# Reading a nanobody interface on a RepB-like primase domain

The starting design is a 112-residue nanobody set against helices and neighboring strands of a RepB-like DNA primase domain-containing protein from Bacillota. Structures and binding changes alike come from a prediction model, not from the lab.

Target sequence: MNVSALEILQSLLNPEDTACFRIFDDQKEGTFTGQKLSVECGKYQSIEAMLKQHNKMNRGIFFVVNSGGHDDGSITRINAQFVECDDLSFEEQQKQIDEFSLPPSMIIKTKKTLHTYWFIKDSNVSEFRGIQKRLVKQFKGDTMCINESRVMRLPGFYHCKSDPGNGGVHCIPSRAQIYPGTDVGGATGDRSENRRDKTRYGEG

Starting nanobody: EVQLVESGGGLVQAGGSLRLSCVASGITVSKRQFAWYRQPPGNERDWVATISKKEILYADSVKGRFTVSRDNAKNTLYLQMNSLEPEDTATYYCWDISKQIWGQGTLVTVSS

Modelled complex:
């Protein structure tokens, strides 16, 4: 099932949260120095056409996964733990996911990698980095994917790269697949241990 | 107090031109990112253009017909609208993106 950028943001953020975006040049030879922008999550659609125009100029659209701002010190809520792996085949990445003890809440397939998310309801910001370090080591993932304000590519936009040996610029859409039953109830540490509705623990 | 005041709207025939102004107070237009939006009757607000320190971006529907500029001495943003079409009929707003502040809007009506 393909989901929109708005649906992804709504899975991770509350409507009143500030959704933080970073725009980077996707091209190695590009001259765009980058841009940060923010909008209340519930008003995302007011800026989507603007983001699409950047994307048509071969710029990548990224979002801060956790809530609070653009900087590590600004983060007030952890929305997910997450990993990406550039150095493994899709088959190897999928095998790691299948063998991991905790099923993911969301997997986003990009050009070269699976971006894997485990949604967190009752987060402790101080624990995020330690857990990320262990996940990145376990999945042999990108060691830069550790800090609290880490961005990930937003699905629903193209990932454009220069490939001189293959005839220039190539753009590939990023798509999200959400697996049925991906609510990670109870795993995030809610203290209501005898609750009959465990899906509340996985709500973002 | 930060305020944005749009003006210059009115009735114009298709093919005509209008220049909208957005006068800012309490902020400096040269240092901030602004956008023009429009709200057609009965519809949601649509992005028209963004101006930042380094670039100006346009929606596809207006590219080539609309031009954004600023006059730093007057602390004013402009939207020059040429080759107007009936589909351009809307209330036009300027918006300070970082402060999330809107002006009151100015109505543009393009008759066929």
């Amino acid at each position: 099932m393909n989901v929109s950028a708005l649906e992804i943001l709504q899975s991770l953020l509350n409507p009143e949260d500030t959704a933080c975006f970073r725009i980077f040049d996707d091209q190695k030879e590009g001259t765009f120095t980058g841009q940060k922008l923010s909008v209340e999550c519930g008003k995302y659609q007011s800026i989507e056409a603007m983001l699409k125009q950047h994307n048509k100029m071969n710029r990548g659209i990224f979002f801060v996964v956790n809530s609070g701002g653009h900087d590590d010190g600004s983060i007030t809520r952890i929305n997910a733990q997450f990993v990406e792996c550039d150095d493994l085949s899709f088959e190897e990445q999928q095998k790691q996911i299948d063998e991991f003890s905790l099923p993911p809440s969301m997997i986003i397939k990009t050009k070269k990698t699976l971006h894997t998310y485990w949604f967190i309801k009752d987060s402790n910001v101080s624990e995020f980095r330690g857990i990320q370090k262990r996940l990145v080591k376990q999945f042999k993932g990108d060691t830069m994917c550790i800090n609290e304000s880490r961005v990930m590519r937003l699905p629903g936009f193209y990932h454009c790269k220069s490939d001189p040996g293959n005839g220039g610029v190539h753009c590939i859409p990023s798509r999200a697949q959400i697996y049925p039953g991906t609510d990670v109830g109870g795993a995030t540490g809610d203290r209501s241990e005898n609750r009959r509705d465990k899906t509340r623990y996985g709500e973002g | 107090e930060v305020q944005l005041v749009e003006s210059g709207g009115g009735l114009v025939q298709a093919g005509g031109s209008l220049r909208l102004s957005c006068v800012a107070s309490g902020i400096t237009v040269s240092k901030r990112q602004f956008a023009w939006y429009r709200q057609p009757p009965g519809n949601e607000r649509d992005w028209v253009a963004t101006i930042s320190k380094k670039e100006i971006l346009y929606a596809d529907s207006v590219k080539g017909r609309f031009t954004v500029s600023r006059d730093n001495a007057k602390n004013t943003l402009y939207l020059q609208m040429n080759s107007l079409e009936p589909e351009d009929t809307a209330t036009y707003y300027c918006w300070d993106i970082s402060k999330q502040i809107w002006g009151q809007g100015t109505l543009v009506t393009v008759s066929s």

Numbering is sequential along each chain, not an antibody scheme. Residues belong to the nanobody unless marked as the target's.

The framework meets the helical surface: Tyr37 hydrogen-bonds to the backbone of target Ser46, Trp47 rests on target Ala49, Met50 and Gln53, and Asp60 pairs with target Lys56. In the CDR2 binding loop, Glu55 forms a salt bridge with target Arg59, and Leu57 lies against target His54 and Met57. CDR1's Gln33 hydrogen-bonds to target Gln35, while CDR3's Trp95 covers target Ile47.

Each mutant is built on and compared with the baseline, the best design so far.

## Mutant 1

Problem: What happens with K54R, E55I and L57I in CDR2, plus I97V in CDR3?

Solution: The mutant scores far below the baseline, with no reliable pose. Isoleucine cannot replace Glu55's charge pairing with target Arg59, a plausible cause, though the other three edits may contribute.

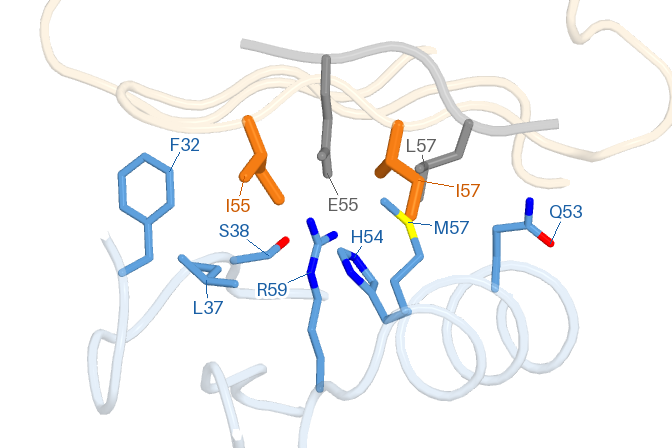
L57I and E55I near target His54, Met57 and Arg59, with old side chains gray, new ones orange and target residues blue. The close-ups each come from a single predicted structure, whose polar contacts are dashed; some don't hold up in repeat predictions, and the text doesn't count them.

## Mutant 2

Problem: How do E55R, L57T and Y58H in CDR2 fare with Q100L in CDR3?

Solution: Predicted binding is much weaker, and the placement is uncertain. Arg55 would bring a positive charge toward target Arg59, while threonine offers target Met57 less nonpolar surface than leucine.

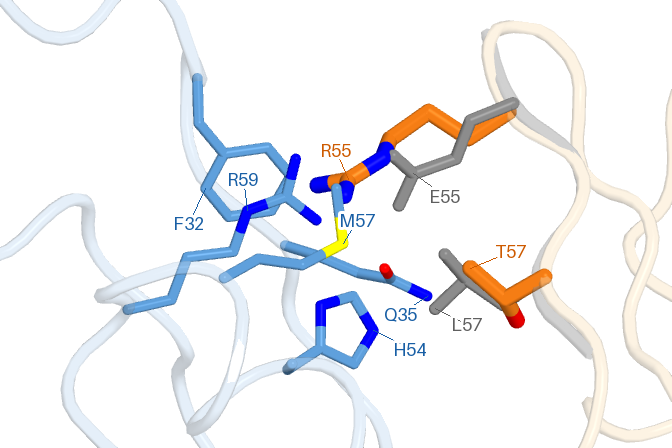
E55R and L57T, overlaid on the baseline pose, near target His54, Met57 and Arg59.

## Mutant 3

Problem: What do two tyrosines do, S52Y in CDR2 and W95Y in CDR3?

Solution: The pair is predicted to be beneficial and becomes the baseline. Ser52 had no lasting contact, whereas Tyr52 hydrogen-bonds to target Glu40 and His54 and leans on that histidine. Tyr95 gives up the contact with target Ile47, so the longer reach at 52 is the likelier source of the gain.

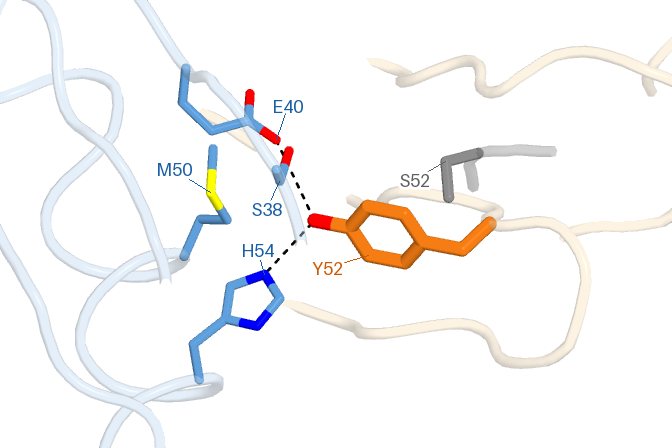
S52Y beside target Glu40, Met50 and His54.

## Mutant 4

Problem: What about two phenylalanines, E55F in CDR2 and Q100F in CDR3?

Solution: The calculation strongly disfavors them and finds no dependable pose. Gln100 only grazed target Cys41 and His70, so losing Glu55's salt bridge is the more obvious cost.

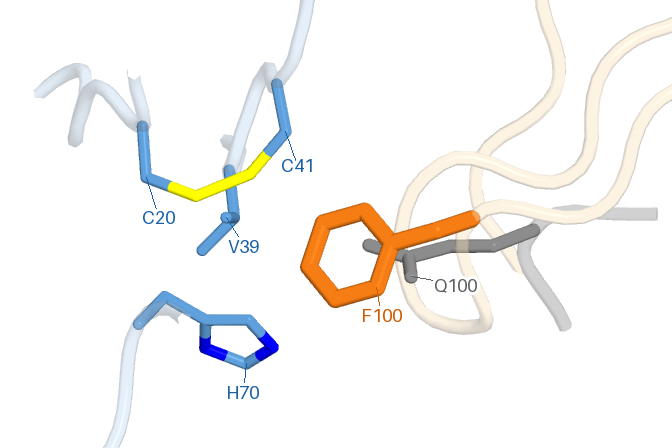
Q100F near target Val39, Cys41 and His70.

## Mutant 5

Problem: Does E55Q in CDR2, with I97R in CDR3, change the prediction?

Solution: The mutant is far inferior by the score, and its position is unresolved. Glutamine keeps glutamate's size but not its charge, suggesting that shape alone does not satisfy target Arg59. Arg97, replacing a light touch on target Val39 and Glu40, could also interfere.

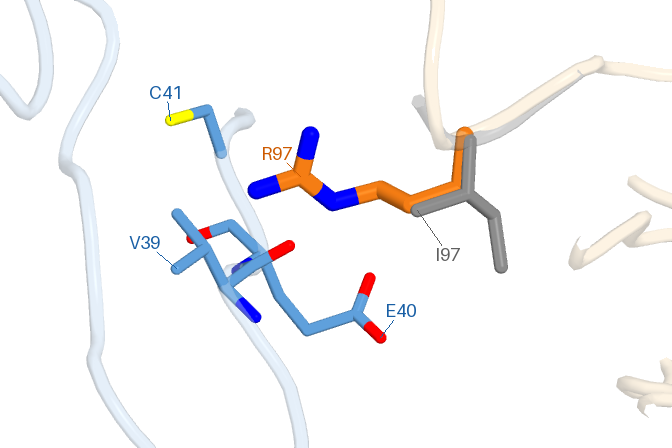
I97R, overlaid on the baseline pose, near target Val39, Glu40 and Cys41.

## Mutant 6

Problem: Where do Y52T, E55S and L57I in CDR2, with I97V in CDR3, leave the design?

Solution: It scores far below the baseline, without a credible pose. Threonine lacks Tyr52's reach toward target Glu40 and His54, and serine cannot form the salt bridge, so two anchors probably go at once.

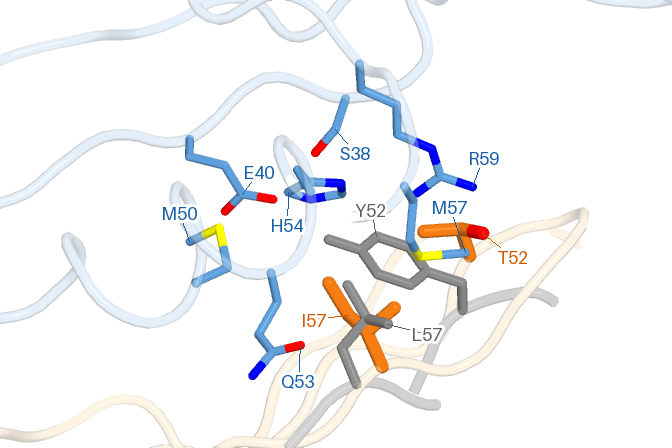
L57I and Y52T near target Glu40, His54 and Met57.

## Mutant 7

Problem: What follows from Q33N in CDR1 and L57I in CDR2?

Solution: Predicted binding is stronger, and both edits carry forward. Gln33, by now just brushing target Leu37, gives way to an asparagine with no steady partner. Ile57 covers target His54 and Met57 as leucine did. These contacts do not explain the gain.

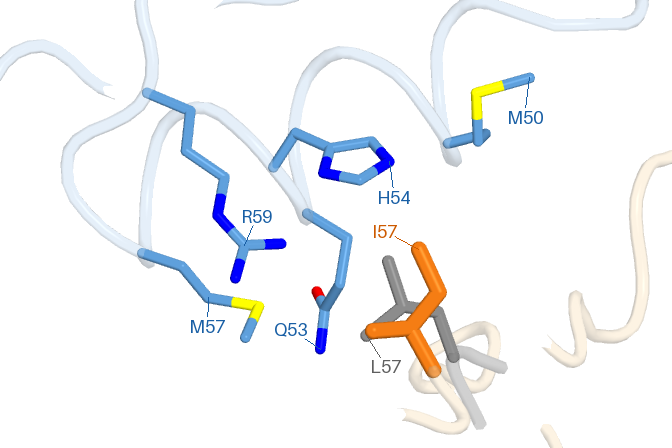
L57I beside target Gln53, His54 and Met57.

## Mutant 8

Problem: How does the design respond to K53P and I56T in CDR2, with Y95W and Q100H in CDR3?

Solution: The mutant is favored by the calculation and becomes the baseline. Where Gln100 skimmed the surface, His100 lies against target Ser38 and hydrogen-bonds to its backbone, a good use of a polar ring beside a strand. The restored Trp95 touches lightly, and positions 53 and 56 have no steady contact before or after.

Elsewhere, Tyr37 trades target Ile47 for its original hold on target Ser46, Trp47 loses a backbone bond to that serine, and Ile57 reaches target Gln53. No single edit can take the credit.

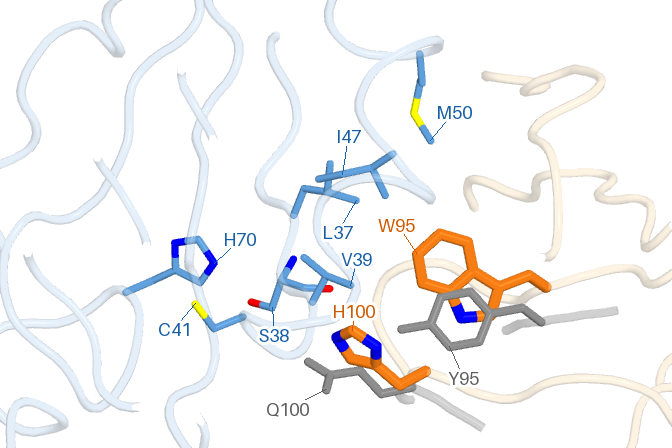
Q100H and Y95W near target Ser38, Ile47 and Met50.

## Mutant 9

Problem: What if Y52S and H100Q restore two starting residues?

Solution: The reversal is predicted to be deleterious. In this baseline, Tyr52 nestles among target Phe32, Gln35 and His54 and hydrogen-bonds to the last two; serine keeps none of this. Gln100 still meets target Ser38 but lacks the backbone bond. Either loss could matter.

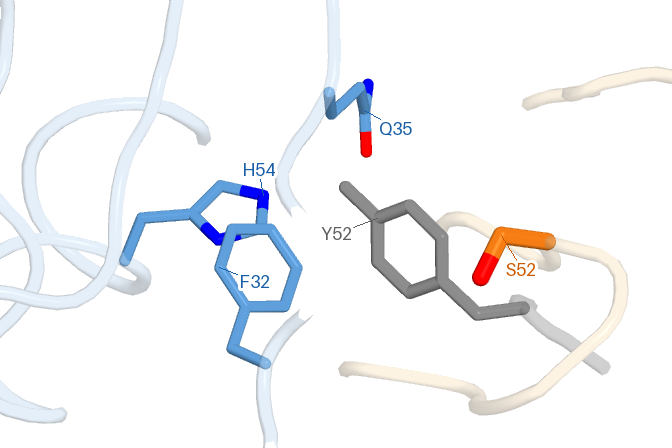
Y52S near target Phe32, Gln35 and His54.

## Mutant 10

Problem: How does CDR2 take E55Q together with I57K?

Solution: Predicted binding is far weaker, with no trustworthy pose. The acid facing target Arg59 disappears, and a positive charge replaces the nonpolar contact with target Gln53, His54 and Met57. Both seem poor matches.

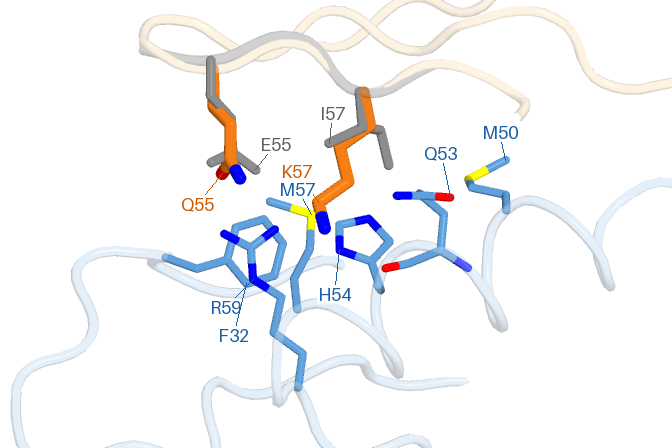
I57K and E55Q, overlaid on the baseline pose, near target His54, Met57 and Arg59.

## Mutant 11

Problem: What comes of Y52Q, E55D and I57E in CDR2, plus I97F in CDR3?

Solution: The calculation heavily disfavors the set and cannot place it reliably. Aspartate keeps the charge, though with shorter reach. Since Tyr52's ring, Ile57's nonpolar surface and Ile97's fit against target Gln35 change too, this says little about aspartate itself.

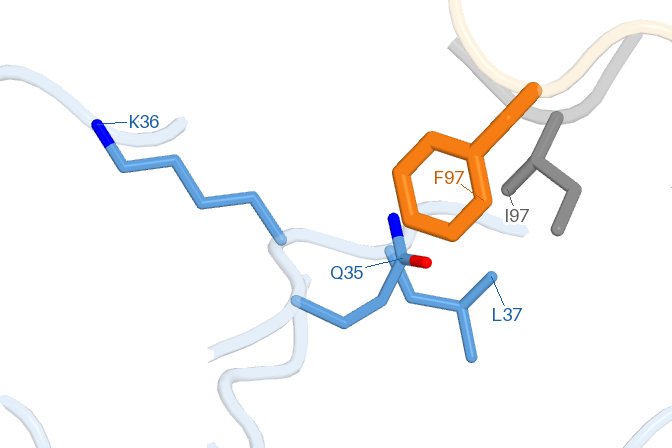
I97F, overlaid on the baseline pose, near target Gln35, Lys36 and Leu37.

## Mutant 12

Problem: How do K54R and I57L in CDR2 combine with I97K and S98D in CDR3?

Solution: The mutant is inferior by the score. Its pose shifts, with Lys97 leaving target Gln35 for target Glu40 and the backbone of target Val39. Leu57 misses target Gln53, Asn33 loses a hydrogen bond to target Gln35, and Tyr37 releases target Ser46. New bonds from Tyr52 and Lys63 apparently do not compensate. Positions 54 and 98 stay without steady partners.

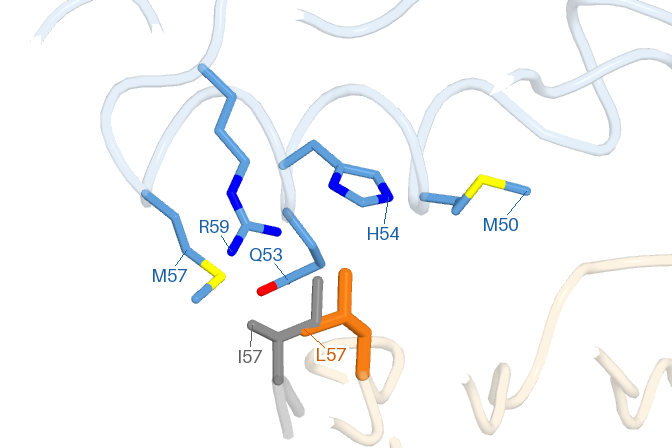
I57L beside target Gln53, His54 and Met57.

## Mutant 13

Problem: What is the effect of N33T in CDR1 and I57V in CDR2?

Solution: Predicted binding is weaker. Thr33 only brushes target Gln35, and both its own hydrogen bond and Tyr52's to that residue vanish. Valine, one carbon smaller than isoleucine, no longer reaches target His54. Small losses of fit may add up.

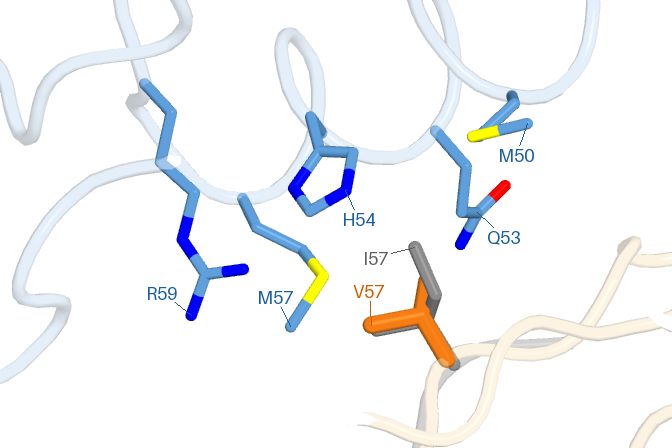
I57V beside target Gln53, His54 and Met57.

## Mutant 14

Problem: How does CDR3 take W95F and I97L?

Solution: The pair is predicted to be neutral, so the baseline stays. Leu97 rests on target Gln35 as isoleucine did, and Phe95 gives up only faint contacts. Tyr37 moves from target Ser46 to target Ile47, Trp47 gains a backbone bond, and Ile57 loses target Gln53, changes that seem to balance.

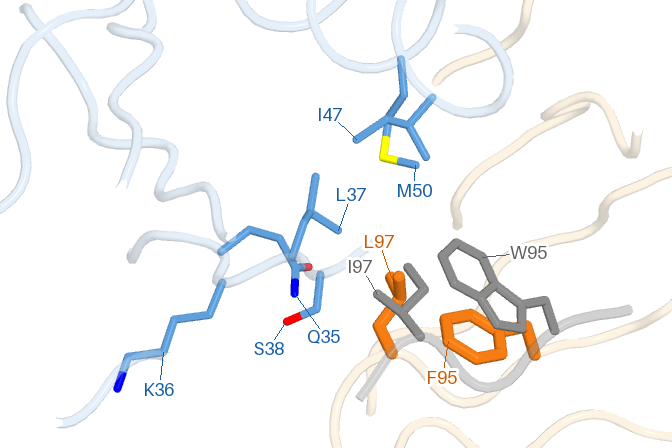
I97L and W95F near target Gln35, Ser38 and Met50.

## Mutant 15

Problem: What happens in CDR2 with Y52M and E55Y?

Solution: The mutant scores far below the baseline and has no secure pose. Methionine lacks the ring and hydroxyl that met target Gln35 and His54, and tyrosine offers target Arg59 no negative charge.

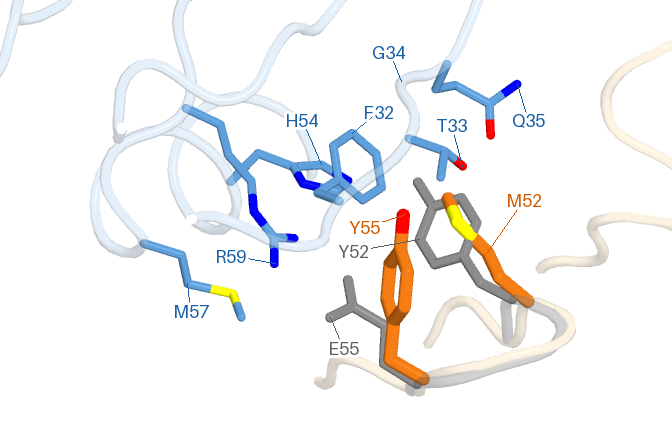
Y52M and E55Y, overlaid on the baseline pose, near target Phe32, His54 and Arg59.

## Mutant 16

Problem: What about Y52V in CDR2 with I97L in CDR3?

Solution: The pair is predicted to be strongly deleterious, leaving the pose uncertain. Leu97 was tolerated in mutant 14, which points toward Val52. Yet serine at 52 retained a pose in mutant 9, so losing tyrosine's contacts cannot fully explain the drop.

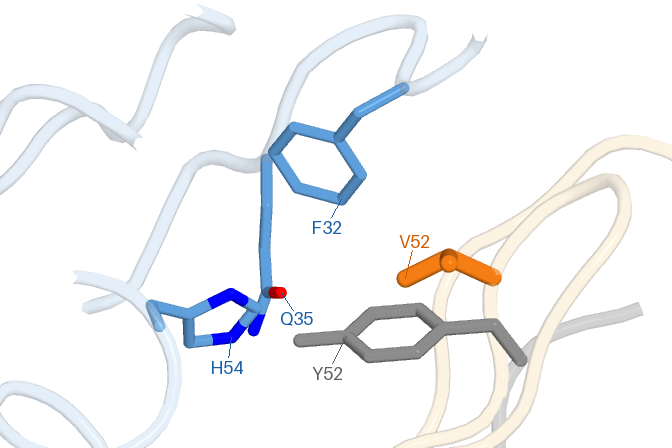
Y52V near target Phe32, Gln35 and His54.

## Mutant 17

Problem: How does N33Y in CDR1 fare with Y52L, I57Y and Y58H in CDR2?

Solution: Predicted binding is much weaker, with no convincing placement. Leu52 cannot make tyrosine's side-chain hydrogen bonds, and large rings at 33 and 57 may crowd target Gln35 and Met57. Tyr58 had little contact to lose.

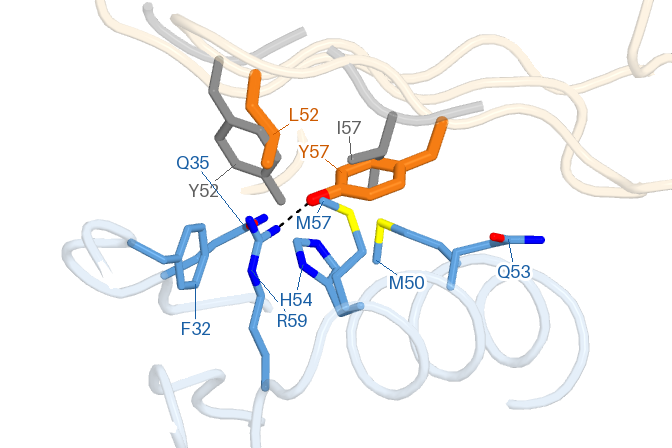
I57Y and Y52L near target Gln35, His54 and Met57.

## Mutant 18

Problem: What results from N33H in CDR1 with T50S, Y52N and I57Q in CDR2?

Solution: The mutant is far inferior by the score, and no pose is reliable. Thr50 only grazed target Met50. More plausibly, polar replacements at 52 and 57 strip the packing around target His54, while His33 may upset the bond to target Gln35.

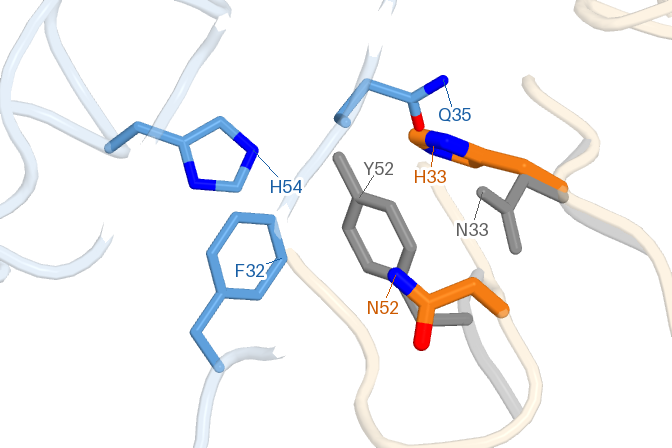
Y52N and N33H, overlaid on the baseline pose, near target Phe32, Gln35 and His54.

## The final design and what the target wants

Mutant 8 is the overall best, scoring far above the start with a confidently predicted interface. It carries Q33N, S52Y, K53P, I56T, L57I and Q100H, with position 95 back at tryptophan.

Final nanobody: EVQLVESGGGLVQAGGSLRLSCVASGITVSKRNFAWYRQPPGNERDWVATIYPKETIYADSVKGRFTVSRDNAKNTLYLQMNSLEPEDTATYYCWDISKHIWGQGTLVTVSS

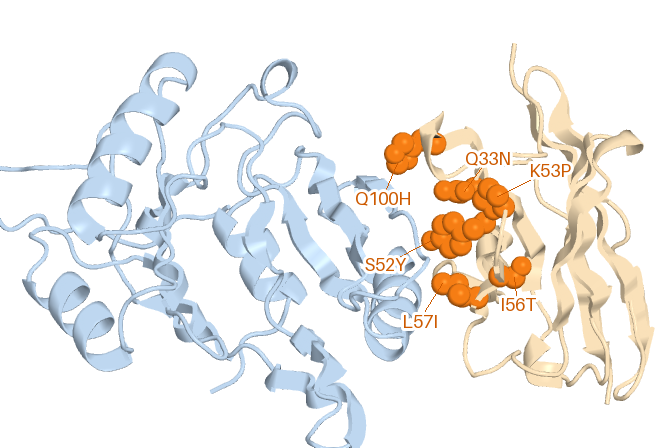
The final complex, with the target pale blue, the binder pale orange and side chains that differ from the start as orange spheres.

The predictions favor a CDR2 with three features: tyrosine at 52 to pack and hydrogen-bond among target Phe32, Gln35 and His54; glutamate at 55 to pair with target Arg59; and a medium nonpolar residue at 57, preferably isoleucine, over target His54 and Met57.

Along the strands, they favor Asn33 bonding to target Gln35, isoleucine or leucine at 97 against the same residue, and His100 at the backbone of target Ser38. Framework Tyr37, Trp47 and Asp60 hold the helical surface but were never varied.

Avoid replacing Glu55 or Tyr52, or making 57 polar, charged or bulky. Every mutant that does so is disfavored by the calculation, though each carries other edits too.